Mutating a nanobody against an ArsR family transcriptional regulator

The starting design is a nanobody (VHH) that settles into no reliable pose on its target, an ArsR family transcriptional regulator.

Target: MDWNARPIRNAIVELLEEKGALSTDDLEKKLKEEYETLTTSALEKELMKLELNGMVTITSLGRGRKRIEFIRRERESPR

Starting nanobody: QVQLQESGGGLVQAGGSLRLSCAASGISISDGSMAWYRQTPGKQRERIAIIFDDGDAVYVDSVKGRFTISRDDAKNTMYLQMNSLIPEDTAVYYCNLLRLRNWDETHFWGRGTQVTVSS

Co-folded model of the target and the binder:
Amino acid sequence: MDWNARPIRNAIVELLEEKGALSTDDLEKKLKEEYETLTTSALEKELMKLELNGMVTITSLGRGRKRIEFIRRERESPR
Amino acid sequence: QVQLQESGGGLVQAGGSLRLSCAASGISISDGSMAWYRQTPGKQRERIAIIFDDGDAVYVDSVKGRFTISRDDAKNTMYLQMNSLIPEDTAVYYCNLLRLRNWDETHFWGRGTQVTVSS
């Protein structure tokens, strides 16, 4: 696998995994720092893919605001 | 006028295959994601597969490995290859185009095509 910049899906997952949850506004703002050409439409598409794959939950906070929450699966067992 | 037209349904023996097509007019499928839904009497319509404009596809567990969704944007058509059919796959299959703009979902629906799998 060869790339010069990480795929935006990986960046979304890393941010959400670190923060637990972010609003769509905050997520888009942080991602645009790394992905200057990011469109709202591209972000919407990637988040829908993550939701359909069971990786995030998307909740409406009101008109035009959404909360994106990372879904933590079963934790690895420590020794 | 936006229209989605399914074709390829019919009666097939268990273990057989069918290929469904969904031809769009009045809208380009490149503008959104395409999905197949199915509905049996007395149950809610369920999405079984979706394909995004970049070619990524997501399937429900009950069809994984047996069904393949694909799209041909140049022909404005989506397909569903259905292999290893079982009687539980009997349903009306609906084509759906999902257009997502600023978190608003717009769905366009076909009229449906019947698939009947006999044992």

Numbering runs sequentially along each chain, without an antibody scheme. All structures and binding effects here are computed predictions, not measurements. Each candidate mutates the reference, the best design so far, and is compared with it.

Problem. What happens with L to E at position 98, in CDR3?

Solution. The candidate scores below the reference and is dropped. Neither has a dependable pose, so contacts cannot explain the difference.

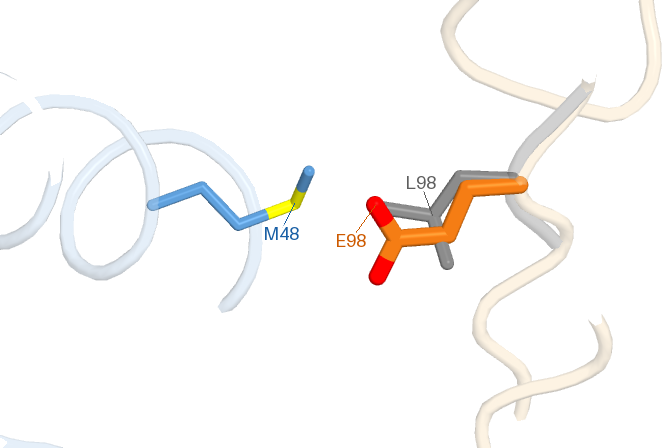
L to E at position 98 near target M48, with the old binder laid onto the new pose; close-ups show old side chains in gray, new ones in orange and target residues in blue. Dashes in these pictures mark polar contacts in a single prediction; some don't hold up in repeat predictions, and the text doesn't count them.

Problem. What about V to A at position 58, in CDR2?

Solution. This scores far above the reference and replaces it. A credible pose appears, with A58 against target K49. The branched valine may have crowded that approach.

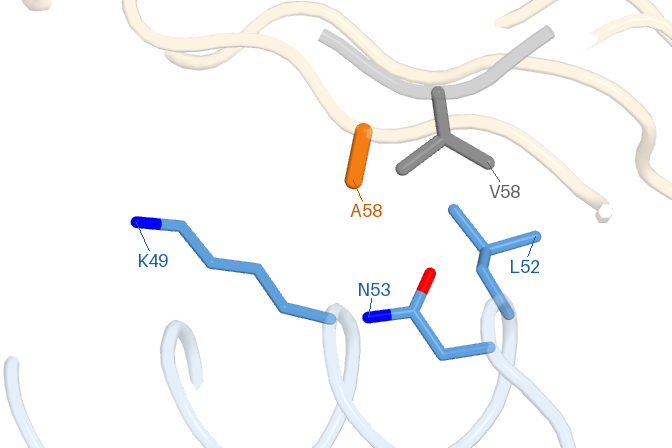
V to A at position 58, with target K49, L52 and N53.

Problem. How does F to W at position 52, in CDR2, fare?

Solution. It scores about level, so F52 stays. Both rings lie against target K45, M48 and K49, where methionine and the lysines' carbon chains offer a nonpolar surface. The larger ring reaches nothing new, and binder A58 loses its contact with target K49.

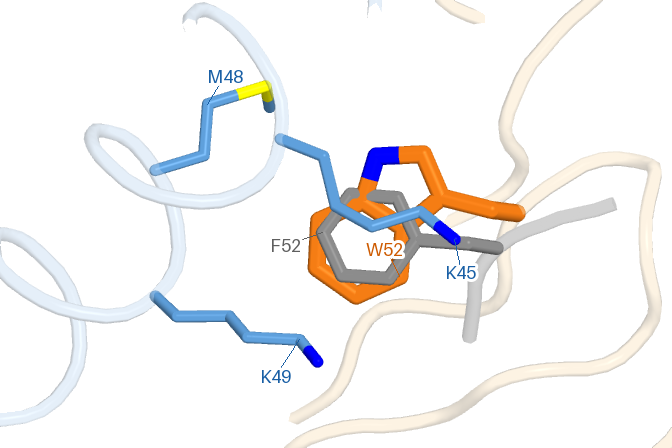
F to W at position 52, with target K45, M48 and K49.

Problem. What follows from S to I at position 33, in CDR1, with A to T at position 57, in CDR2?

Solution. The pair scores above the reference and is carried forward. Neither old residue touched the target consistently. Now I33 packs against target M48 and T57 grazes target K49, although binder A58 stops packing there. The hydrophobic contact with methionine is a plausible benefit, but the mutations are not separated.

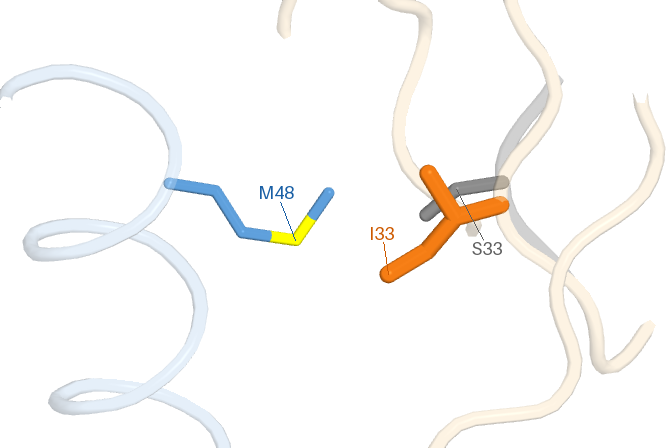
S to I at position 33, with target M48.

Problem. Suppose we combine I to Y at position 33 with F to I at position 52?

Solution. The candidate scores far below the reference, which stands. No reliable pose remains. Both original residues rested on target M48, so reshaping them together may spoil the fit around it.

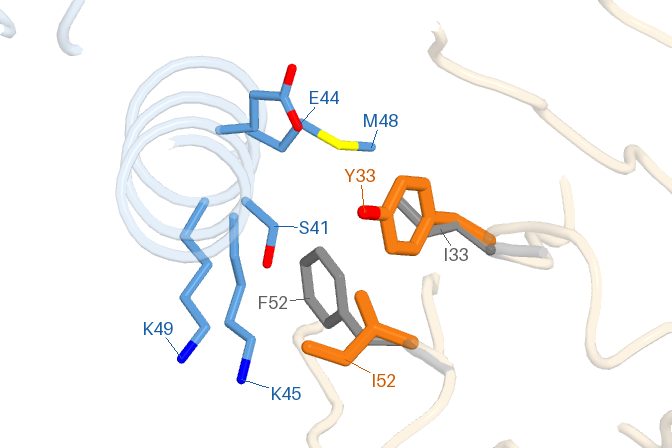
F to I at position 52 and I to Y at position 33, laid onto the earlier pose, with target S41, E44, K45, M48 and K49.

Problem. How do D to E at position 56, in CDR2, and L to M at position 100, in CDR3, compare?

Solution. They score below the reference and are set aside. M100 preserves leucine's packing on target E44. D56 formed salt bridges with target K45 and K49, whereas the longer E56 pairs with target R9 and K49. Binder D54 also loses its bridge to target K45, and framework R47 and V60 leave target L52. New contacts, including binder F52 on target L52, apparently fail to compensate.

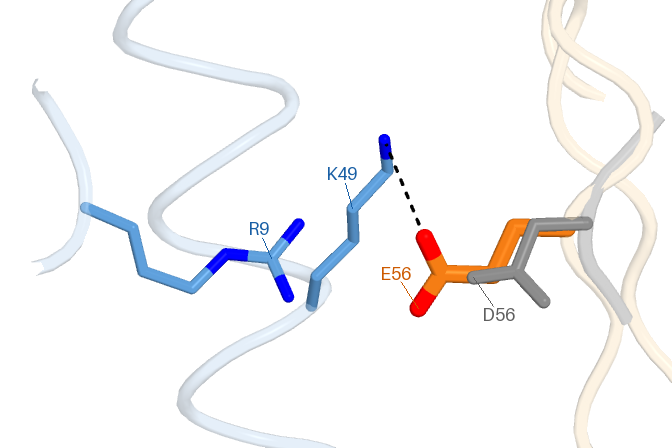
D to E at position 56, with target R9 and K49 and the old binder laid onto the new pose.

Problem. What comes of F to Q at position 52 with D to W at position 56?

Solution. This scores below the reference and is not kept. Q52 hydrogen-bonds to the backbone of target K45 but gives up target M48. W56 trades its salt bridges for packing on target K49 and L52. Binder D53 takes over from D54 in pairing with target K45, yet the lost aromatic packing and charge probably matter more.

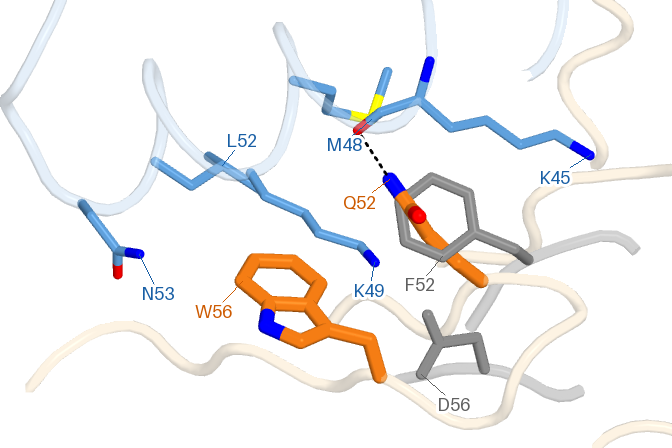
F to Q at position 52 and D to W at position 56, with target K45, M48, K49, L52 and N53.

Problem. What about Y to L at position 59, in CDR2, with D to L at position 104, in CDR3?

Solution. Scoring above the reference, this candidate takes its place. Position 59 only brushes target L52 and N53 either way. D104 grazed target G64, while L104 packs against that loop residue. Glycine offers no charged partner, so leucine may suit it better, though either mutation could contribute.

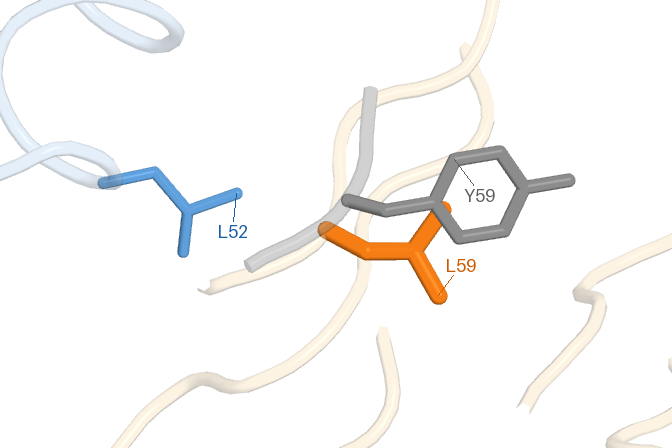
Y to L at position 59, with target L52.

Problem. What results from F to G at position 52 with D to G at position 54, also in CDR2?

Solution. It scores far below the reference and is discarded. The pose becomes uncertain. The glycines remove both the ring and the salt bridge to target K45, and may also loosen the loop.

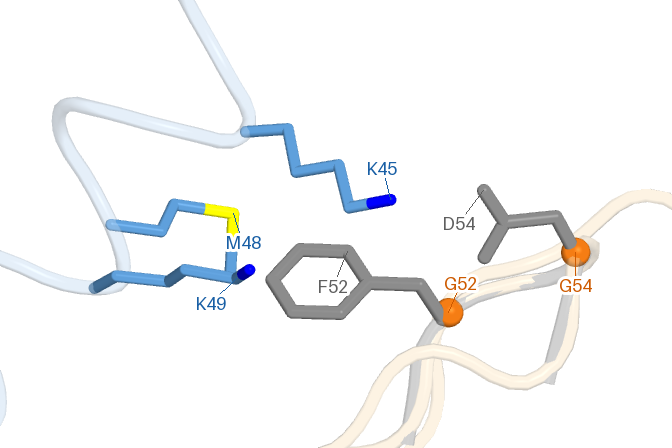
F to G at position 52 and D to G at position 54, laid onto the earlier pose, with target K45, M48 and K49.

Problem. How does D to N at position 54 fare alongside N to H at position 102, in CDR3?

Solution. The reference holds, with the candidate scoring far below it. H102 retains the backbone hydrogen bond to target E44. Neutral N54 has no lasting contact, and binder D56 also lets go of target K45. Although binder D53 picks up that lysine, disrupted charge pairing is the likelier cause.

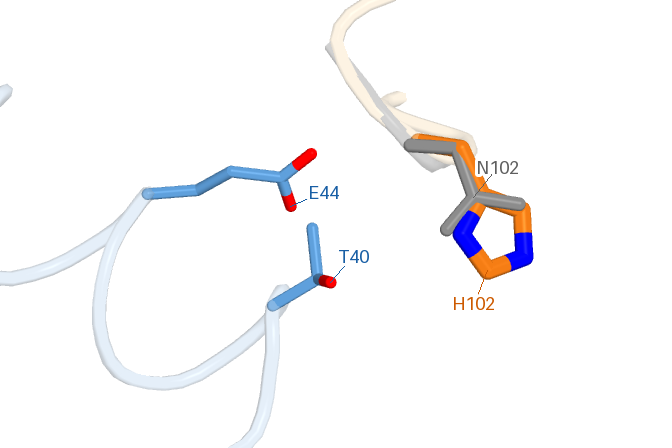
N to H at position 102, with target T40 and E44.

Problem. Within CDR3, what do L to F at position 100 and E to L at position 105 do?

Solution. They score far below the reference and are dropped. No convincing pose is found. Leucine cannot reproduce the salt bridge from E105 to target K66, and phenylalanine adds bulk beside target E44. Either could be responsible.

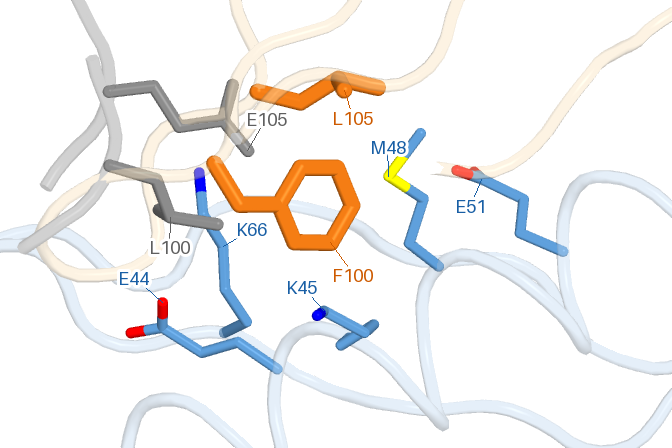
L to F at position 100 and E to L at position 105, with target E44, K45, M48, E51 and K66.

Problem. What of F to Y at position 52 with E to W at position 105?

Solution. This scores far below the reference, which remains. W105 hydrogen-bonds to target E44 and packs on target E44, M48, I58 and K66, but sacrifices the salt bridge. Y52 keeps only target K49, while binder I33 and I50 both lose target M48. The tryptophan's new contacts seem to come at the expense of established packing.

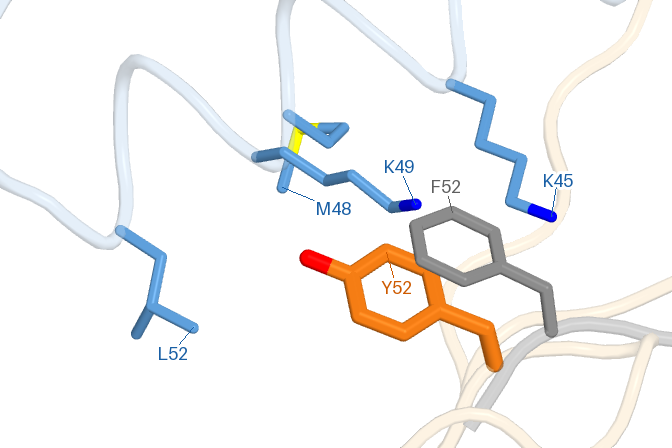
F to Y at position 52, with target K45, M48, K49 and L52.

Problem. What if F to Y at position 52 accompanies D to Y at position 54?

Solution. The result scores far below the reference and is not adopted. It has no dependable pose. Position 54 trades the charge that held target K45 for a bulky ring, and the added hydroxyl at 52 may fit poorly.

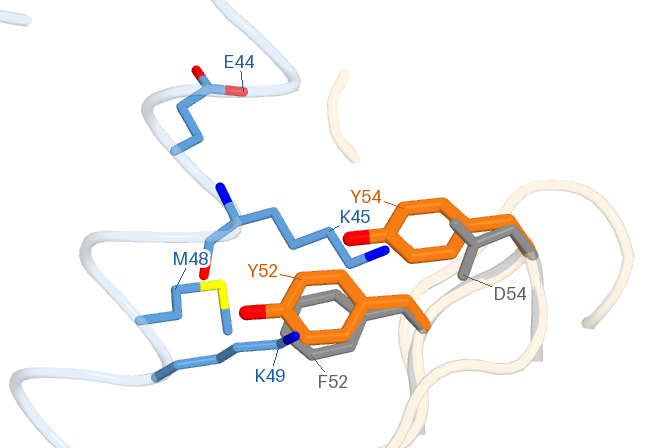
F to Y at position 52 and D to Y at position 54, laid onto the earlier pose, with target E44, K45, M48 and K49.

Problem. How about F to D at position 52 with A to V at position 58?

Solution. This scores far below the reference, leaving it unchanged. The pose is unresolved. Aspartate might suit the nearby lysines but cannot cover target M48 as a ring does. Valine, replacing an alanine that skimmed target K49 and L52, restores the residue present before a pose first emerged.

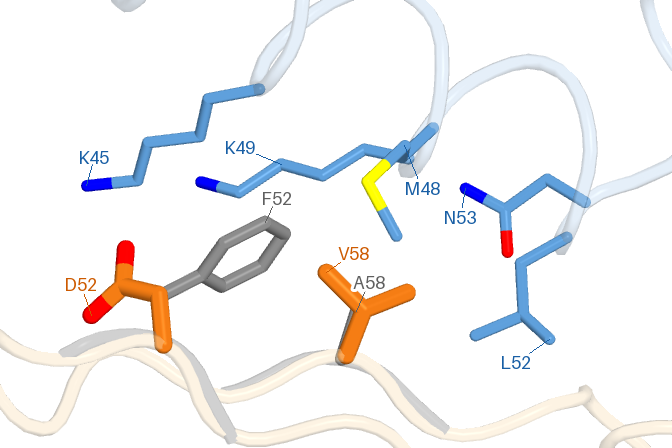
F to D at position 52 and A to V at position 58, laid onto the earlier pose, with target K45, M48, K49, L52 and N53.

Problem. What happens with I to Y at position 33 and L to F at position 100?

Solution. Together they score far below the reference and are discarded. Y33 keeps target M48, adds packing on target K45 and hydrogen-bonds to target S41; F100 still meets target E44. However, binder I50 loses target L52, and binder D56 cedes target K45 to D53. The larger rings may displace their neighbours.

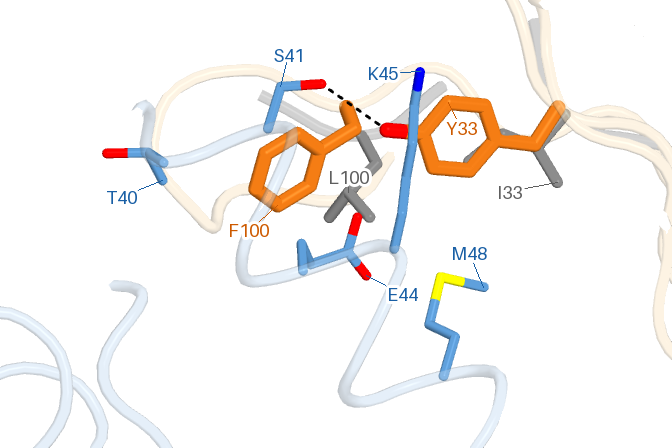
I to Y at position 33 and L to F at position 100, with target T40, S41, E44, K45 and M48.

Problem. How do I to N at position 33 and L to D at position 104 fare?

Solution. They score below the reference, which is retained. N33 only grazes target M48, and D104 no longer holds target G64. Both polar replacements give up nonpolar packing, probably explaining the decline.

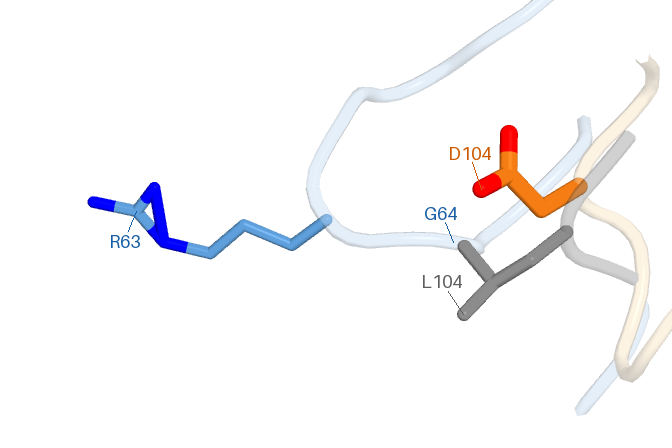
L to D at position 104, with target R63 and G64.

Problem. What follows from F to Q at position 52 with A to W at position 58?

Solution. The candidate scores far below the reference and is set aside. It lacks a reliable pose. Q52 allowed one earlier, in a different background, so suspicion falls on tryptophan crowding the space beside target K49 and L52.

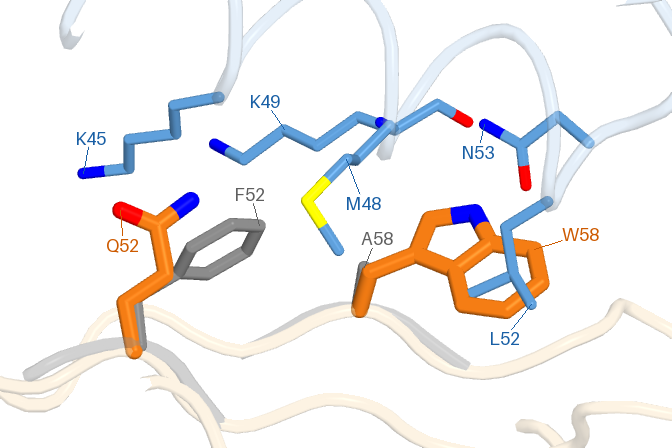
F to Q at position 52 and A to W at position 58, laid onto the earlier pose, with target K45, M48, K49, L52 and N53.

Problem. What about I to S at position 33 with L to D at position 104?

Solution. This scores far below the reference, which stays. Neither replacement keeps a consistent contact, and binder I50 loses target L52. Only position 33 distinguishes this from the N33 and D104 candidate, which fell less, suggesting that even light contact with target M48 helps.

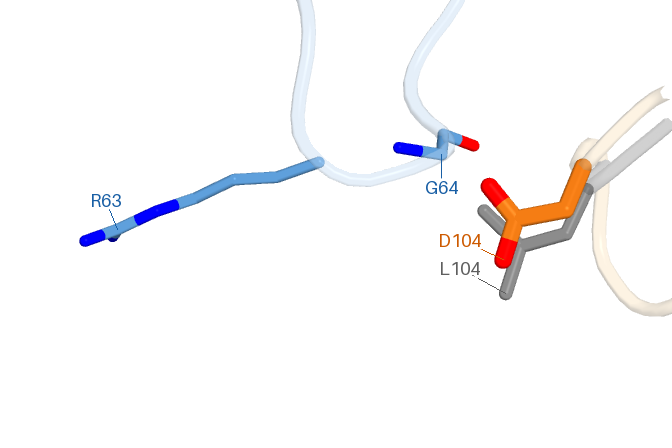
L to D at position 104, with target R63 and G64.

The best design carries I33, T57, A58, L59 and L104. It scores far above the start, with moderate confidence in its predicted interface.

Final nanobody: QVQLQESGGGLVQAGGSLRLSCAASGISISDGIMAWYRQTPGKQRERIAIIFDDGDTALVDSVKGRFTISRDDAKNTMYLQMNSLIPEDTAVYYCNLLRLRNWLETHFWGRGTQVTVSS

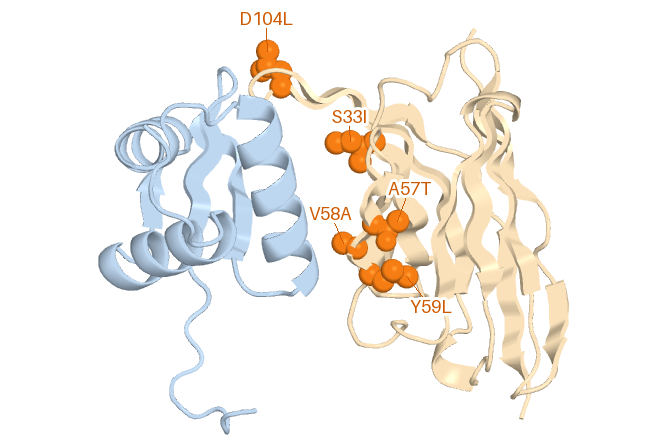
The final complex, with the target pale blue, the binder pale orange and side chains that differ from the start as orange spheres.

The predictions favor nonpolar cover for the target's helical M48 and L52. Binder I33, I50, F52 and L98 surround M48, while I50, V60 and R47 meet L52, with R47 also pairing with target E51. Position 52 suits phenylalanine or tryptophan, and position 58 suits a small alanine. Beside this patch, the favored charges are acidic: binder D54 for target K45, D56 for K45 and K49, and E105 for K66.

In CDR3, L100 packs against target E44, and N102 and W103 make backbone hydrogen bonds to it. W103, never mutated here, also spans target T24, T40, L43, L47, G64 and K66, and L104 adds nonpolar contact at G64.

The predictions disfavor bulk at 58, small polar residues at 33 and removal of the lysine-facing acids, and candidates with rings at 33 or 100 also fare poorly. Most of this evidence comes from paired mutations, so individual blame is uncertain, but extra contacts repeatedly fail to help when existing packing and salt bridges are lost.